Mutating a minibinder against a Bacteroidota 8-oxo-dGTP diphosphatase

Target, 8-oxo-dGTP diphosphatase: MRCRPAIVIMENDHVLLMRYQFGSGMVYNFPGGNPDPGEIFTETIIRECREELAVEVEVGKLLLMGEIPGKEDKKSALHILFEGSIVSGIPILQAHETTAQEICWIPISQLASLHLYPNVGVALQDLVFLQKKGEYVGAIQQPWVD

Starting binder, 65 residues: RKYSAAAVEKFEKLIKQYGISDEKADELADEFLDFLDKKNGSGSYNYDDDDEFEDIFEMFLAAAA

Predicted starting complex, target first:
């Protein structure tokens, strides 16, 4: 199973996202990435935020965890989203450290309508408005190009 | 345009693993491989990182949905 720890940074009712553009298509993702050998998820998140955004973050509680199911020869992907905050620096995209094209502050009220990978916008918006945390949402229904 | 043989091989393997038809794969190949070639040339992507390759591939499939 592949694991993708990520951080949900919320300020002024906005969430910090990274925008990926591929020719005619685009998708938003949360700051984070694949663990290096020996890292726990919080260490991965702190390292990735330094590398991609030039910020120091504090990682808080688990918000949401879900799986994009695998197939016969394809491993499942576990997505783990923690809440967190910027404790130092102003987020600036580090183009030499990421394949993302832009960072965006998006209103939390728009999460349910965003084109996200992982596709957790509805679930995350509901959790935030209901002030819930630590939710295992099971299978994430990710639309793929057919 | 010429792509890395290793990148083409990885793309074709993942296309099959995700059950994407040959016709759709032909439509997607240049767009995806152009993106990776550009990012490799700028130093933001390393072809030796298979986990990152698959992550970008999944984001690409999601973005193209």

The site on the target combined a largely hydrophobic patch (Tyr20, Phe22, Val27 and Tyr117), a C-terminal stretch carrying Trp144 and Val145, and the positive charges of Arg2 and Lys74. The binder laid its third helix across these, while its second helix and the following loop reached target His96 and Thr99.

All structures and binding effects here were predicted by computation, not measured in a laboratory. Each step mutated the parent sequence, meaning the best binder up to that point.

1. Proline in place of Ser44 and glutamine in place of Leu61 had a likely negative predicted binding outlook. Leu61 had packed against target Trp144 and Val145, whereas the more polar glutamine packed only on the tryptophan, though it hydrogen bonded to the valine's backbone. Pro44 lost the serine's contact with target His96, so either mutation could have been responsible.

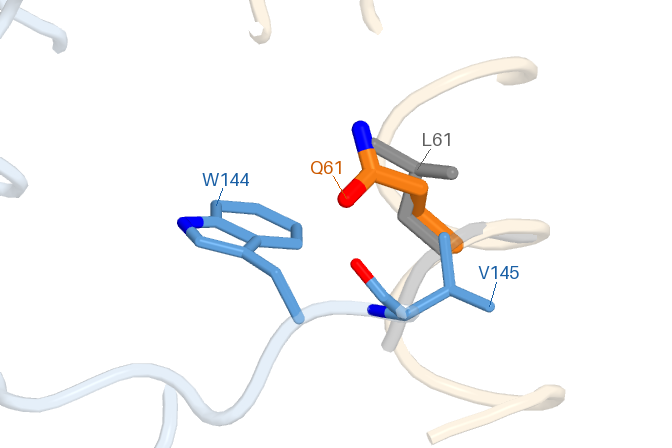
Glutamine (orange) in place of Leu61 (gray), with target Trp144 and Val145 in blue. Each close-up shows one of several predicted models, with close polar atoms joined by dashes; the text goes by what most predictions agree on, which may be fewer bonds.

2. Leucine in place of Lys39 was predicted to weaken binding. Both side chains reached target Thr99 from the second helix, but binder Ile56 lost target Phe22 and binder Met59 lost target Val27. The cost may therefore have been indirect, through looser packing of the third helix.

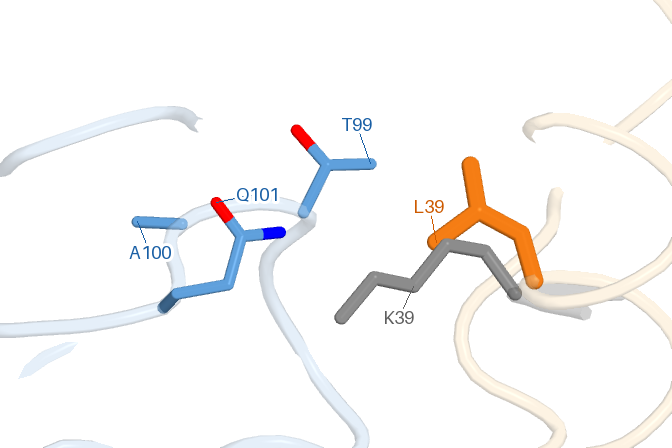
Leucine in place of Lys39, with target Thr99, Ala100 and Gln101.

3. Glutamate in place of Tyr45 and alanine in place of Leu61 were modelled as a probable impairment. Ala61 kept the backbone hydrogen bond to target Val145 but, like glutamine, no longer packed against it, suggesting that leucine's nonpolar bulk was useful. In the binder's loop, Glu45 also gave up a faint contact with target Thr99.

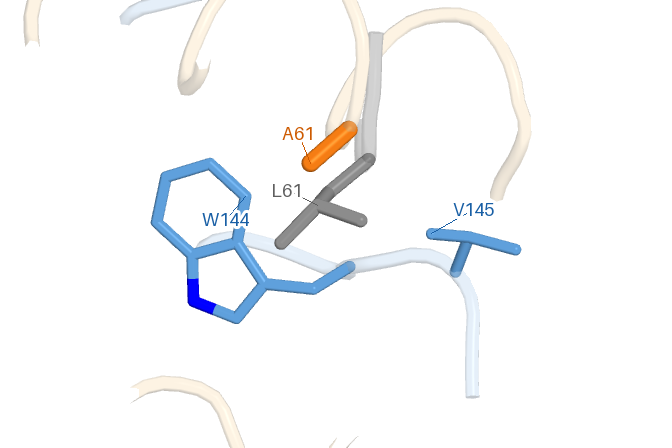
Alanine in place of Leu61, with target Trp144 and Val145.

4. Alanine in place of Phe60 had a likely positive computed outlook and was carried forward. The methyl group still met target Phe22, while binder Lys39 and Ser44 gained hydrogen bonds to the backbone of target Thr99 and Thr98, respectively. Removing a bulky ring from the third helix may have let the binder settle more comfortably.

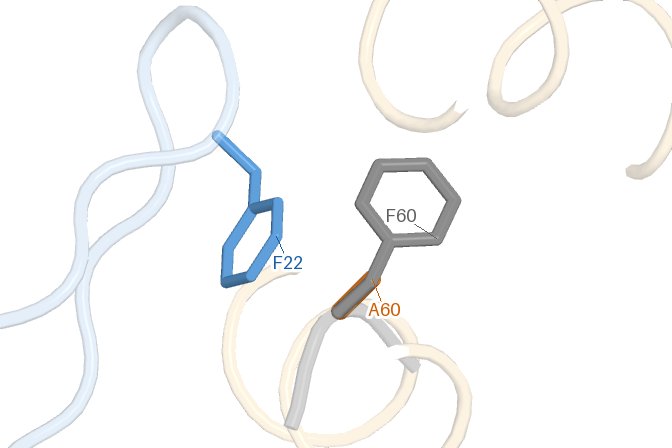
Alanine in place of Phe60, beside target Phe22.

5. Histidine in place of Ala64 was expected to weaken binding. At the end of the third helix, histidine kept the contact with target Val145, packed against target Phe22 and hydrogen bonded to its backbone. However, both hydrogen bonds gained in step 4 disappeared, which may have outweighed these additions.

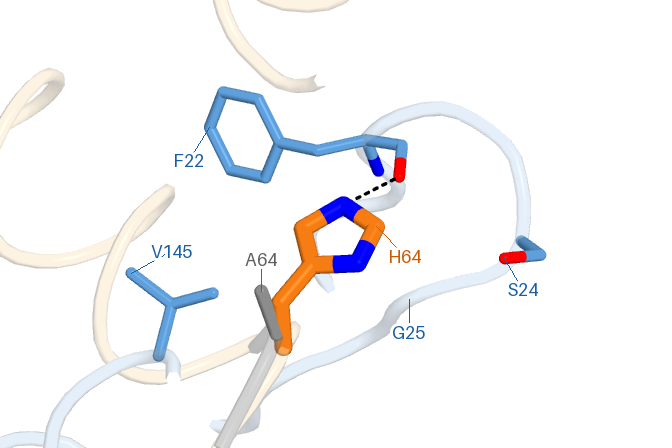
Histidine in place of Ala64, with target Phe22, Ser24, Gly25 and Val145.

6. Alanine in place of Ser44 with histidine in place of Ala64 was a probable improvement in the model, and both entered the parent sequence. Ala44 rested on target Thr98 without the serine's hydrogen bond. His64 bonded to the backbone of target Phe22 and touched target Gly25 and Val145. Only Ala44 distinguished this design from step 5, so alanine helped when His64 was present, perhaps because the serine hydroxyl had lost its partner in that setting.

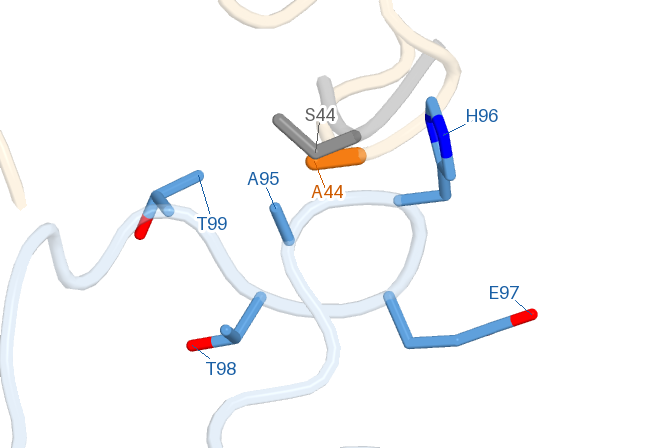
Alanine in place of Ser44, with target Ala95 through Thr99.

7. For isoleucine in place of Met59 and valine in place of Ala63, the predicted outlook was strongly negative. Met59 had reached target Tyr20, Phe22, Val27, Asn29 and Tyr117, and the shorter isoleucine missed Phe22 and Asn29. Val63 gained target Phe22 but lost a backbone hydrogen bond to target Met26. Both new residues were beta-branched, a shape that may have fitted this closely packed helix poorly.

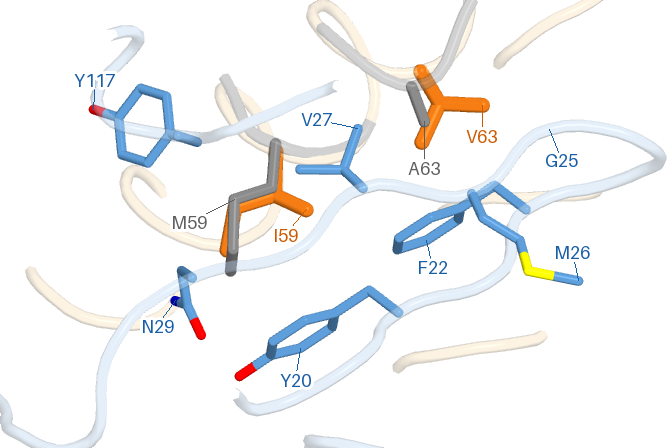
Isoleucine in place of Met59 and valine in place of Ala63, with target residues including Phe22, Met26 and Asn29.

8. Phenylalanine in place of Ala60 and valine in place of Ala62 weakened predicted binding. Val62 extended beyond target Trp144 to target Val27, His115 and Gln142, but binder Tyr18 lost its hydrogen bond to target Lys74. Step 4 made the restored ring against target Phe22 a plausible culprit, leaving the valine's own effect unknown.

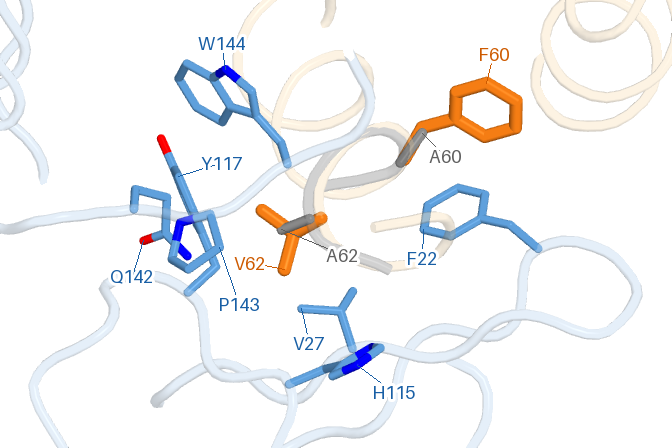
Valine in place of Ala62 and phenylalanine in place of Ala60, with target residues including Phe22, His115 and Trp144.

9. Histidine in place of Ser21 and tryptophan in place of Glu54 were computed to be a probable impairment. Glu54 had formed a salt bridge with target Arg2, while Ser21 had only grazed target Asp146. Neither replacement found a lasting partner, and the binder shifted on the target. Losing the charge pair seemed the simplest explanation, although it was not tested alone.

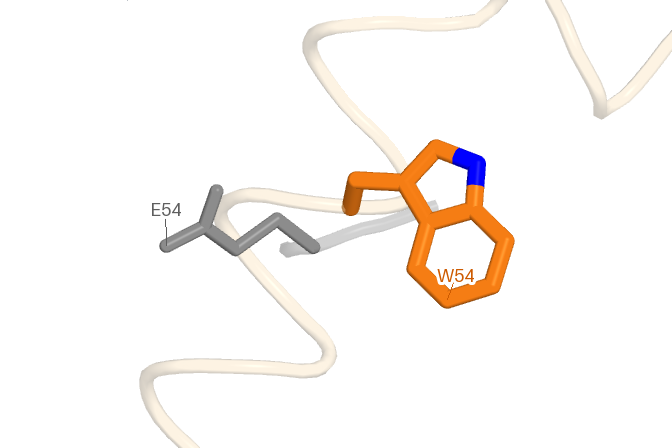
Tryptophan in place of Glu54, with the old binder overlaid on the new pose and no target residue near enough to draw.

10. Glutamine in place of Ser42 had a likely neutral predicted outlook and was not kept. This position at the end of the second helix hydrogen bonded to target His96 through its own backbone, which either residue could supply.

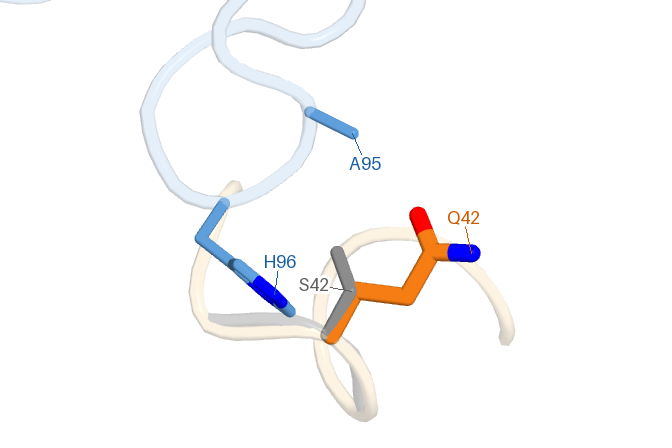
Glutamine in place of Ser42, with target Ala95 and His96.

11. Asparagine in place of Glu52 and glycine in place of Glu54 were predicted to weaken binding. Asn52 turned a marginal contact with target Asn34 into a hydrogen bond, but Gly54 lost the salt bridge to target Arg2. As in step 9, this pointed toward a need for the acid, though glycine may also have loosened the helix.

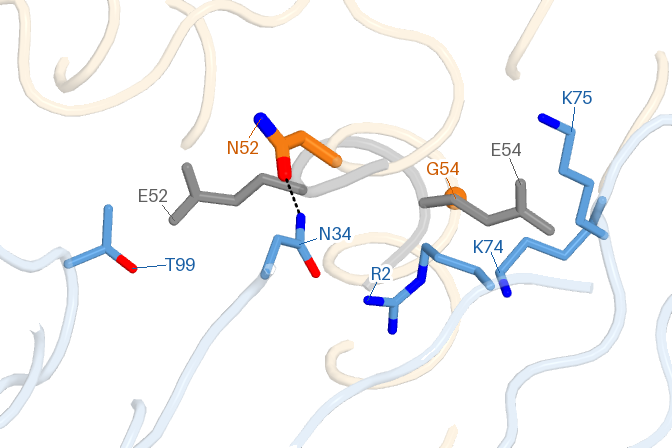
Glycine in place of Glu54 and asparagine in place of Glu52, with target residues including Arg2, Asn34 and Lys74.

12. Leucine in place of Glu52 was modelled as a probable wash, so the parent sequence stayed. Both residues merely brushed target Asn34 and Thr99, presumably too lightly for the change from charged to hydrophobic to matter.

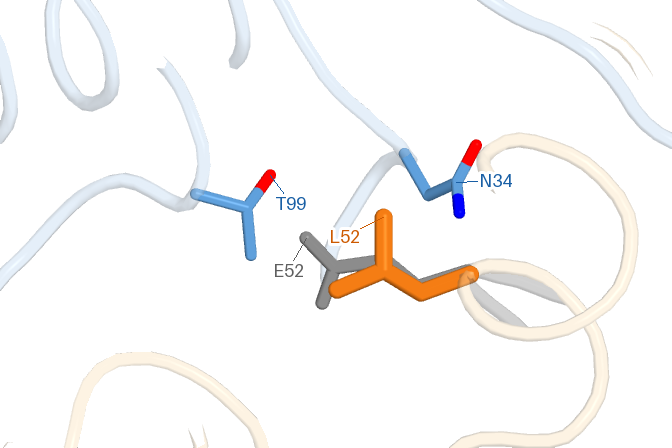
Leucine in place of Glu52, with target Asn34 and Thr99.

13. With glutamate in place of Gln17 and aspartate in place of Glu58, the computed outlook was likely positive, and both were kept. Gln17, in the first helix, had hydrogen bonded to target Asp73. Glu17 lay along target Lys71, Glu72 and Asp73, bonding to the backbone of the last two despite their like charge. Asp58 retained the salt bridges to target Arg2 and Lys74 and the hydrogen bond to target Tyr117, and now also packed against that lysine. The shorter acid may have drawn this target loop closer, since binder Lys13 and Leu14 also reached it, but neither mutation was isolated.

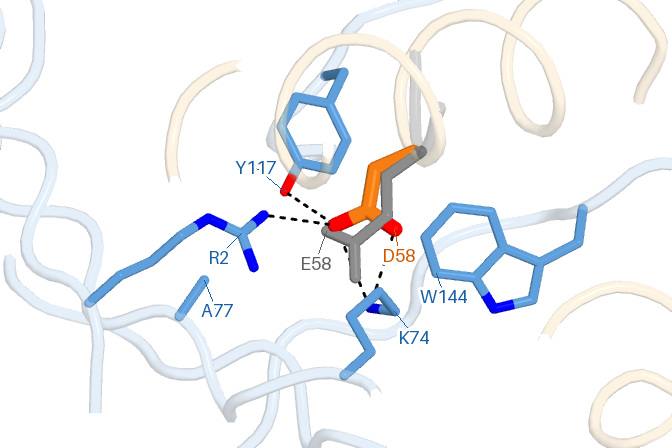
Aspartate in place of Glu58, with target Arg2, Lys74, Ala77, Tyr117 and Trp144.

14. Glutamate in place of Asp26 and leucine in place of Ile56 left predicted binding about unchanged, and neither was adopted. Binder position 26 made no lasting target contact with either acid. Leu56 stayed on target Thr99 and traded target Phe22 for Tyr20, apparently an even exchange of aromatic partners.

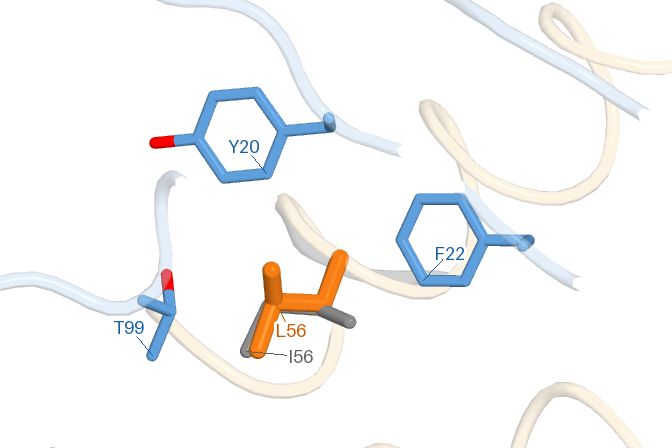
Leucine in place of Ile56, with target Tyr20, Phe22 and Thr99.

15. Leucine in place of Lys13 and glutamine in place of Glu52 were a probable wash in the model and were dropped. Leu13 leaned on target Asp73 as lysine had, suggesting that this contact did not depend on charge. Gln52 stayed at the fringe of the interface.

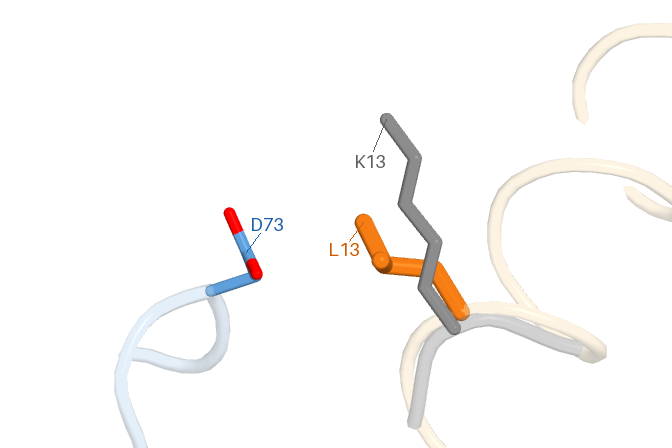
Leucine in place of Lys13, beside target Asp73.

16. Lysine in place of Glu12 and glutamate in place of Asp58 had a strongly negative predicted outlook. Local contacts did not explain it: binder position 12 had no steady partner, and Glu58 kept all of the aspartate's. Elsewhere, binder Tyr18 lost its hydrogen bond to target Lys74, and binder Leu28 and Ala44 lost target Val145 and Thr98. The longer acid may have disturbed the fit, but the charge reversal could also have contributed.

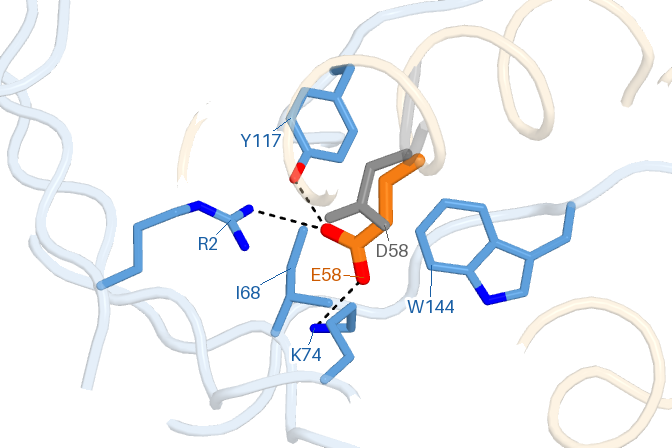
Glutamate in place of Asp58, with target Arg2, Ile68, Lys74, Tyr117 and Trp144.

17. Glutamine in place of Arg1 and aspartate in place of Asn46 were expected to leave binding essentially unchanged and were not retained. Neither loop position engaged the target steadily before or after, and the more negative net charge brought no evident benefit.

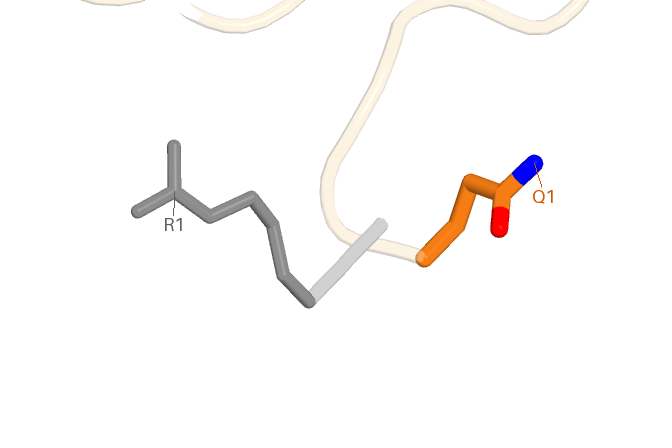
Glutamine in place of Arg1, with the old binder overlaid on the new pose and no target residue near enough to draw.

18. Leucine in place of Ile56, this time alone, was computed to be a probable wash, so isoleucine stayed. The swap of target Phe22 for Tyr20 recurred, supporting the idea that either aliphatic shape could fill this space.

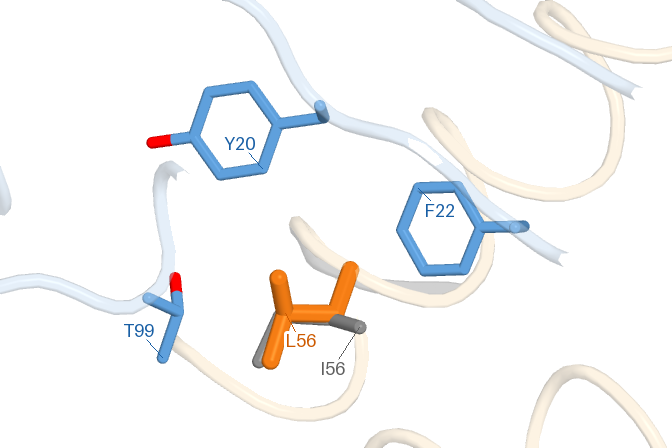
Leucine in place of Ile56, with target Tyr20, Phe22 and Thr99.

19. For proline in place of Asp50 and glutamine in place of Met59, the modelled outlook was strongly negative. Pro50 removed a salt bridge to target Lys75. Gln59 kept target Phe22 and Tyr117 but lost target Tyr20, Val27 and Asn29. Glutamine is about as long as methionine, so its polar amide may have suited the patch poorly, though the two mutations could not be separated.

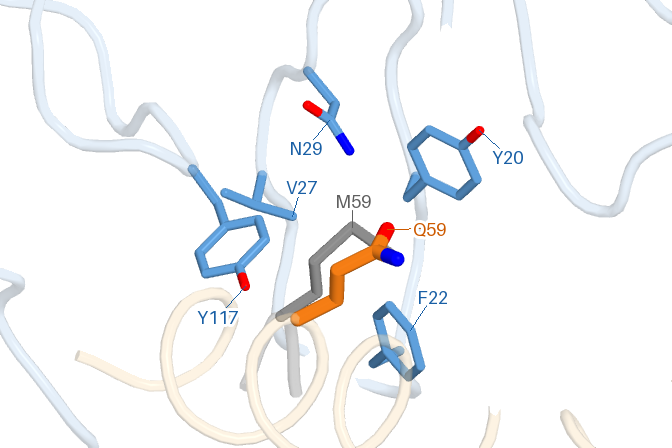
Glutamine in place of Met59, with target Tyr20, Phe22, Val27, Asn29 and Tyr117.

The best design came from step 13 and carried Glu17, Ala44, Asp58, Ala60 and His64. It was predicted to bind far better than the starting binder, with a confidently modelled interface.

Final binder: RKYSAAAVEKFEKLIKEYGISDEKADELADEFLDFLDKKNGSGAYNYDDDDEFEDIFDMALAAHA

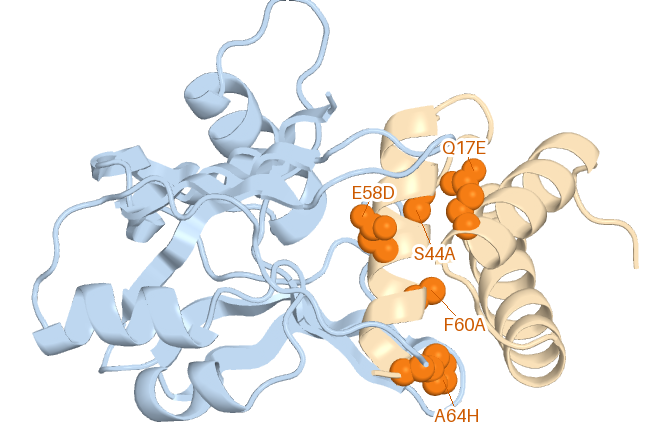
The final complex, with the target pale blue, the binder pale orange and side chains that differ from the start as orange spheres.

For this target, the predictions favored a third helix with a hydrophobic section and an acidic one. In the first, the binder's long, flexible Met59 spanned the patch around target Phe22, supported by isoleucine or leucine at 56, while binder Leu61 covered target Trp144 and Val145. Alanine was preferred to phenylalanine at binder position 60, and the best design also kept alanines at 62 and 63. In the acidic section, binder Glu54, Asp55 and Asp58 paired with target Arg2, the last also reaching target Lys74, and binder Asp50 and Asp51 paired with target Lys75.

Around that core, the predictions favored two combinations in the binder: Ala44 with His64, and Glu17 with the short acid Asp58. Binder positions 1, 13, 26, 42, 46 and 52 tolerated substitution. The clearest things to avoid were Phe60, Leu39, and His64 alongside Ser44. Every design that replaced Met59, Leu61 or Glu54 also fared worse, by a large margin for Met59. Those designs all carried a second mutation, but the predictions consistently favored keeping the methionine, the leucine and the acid.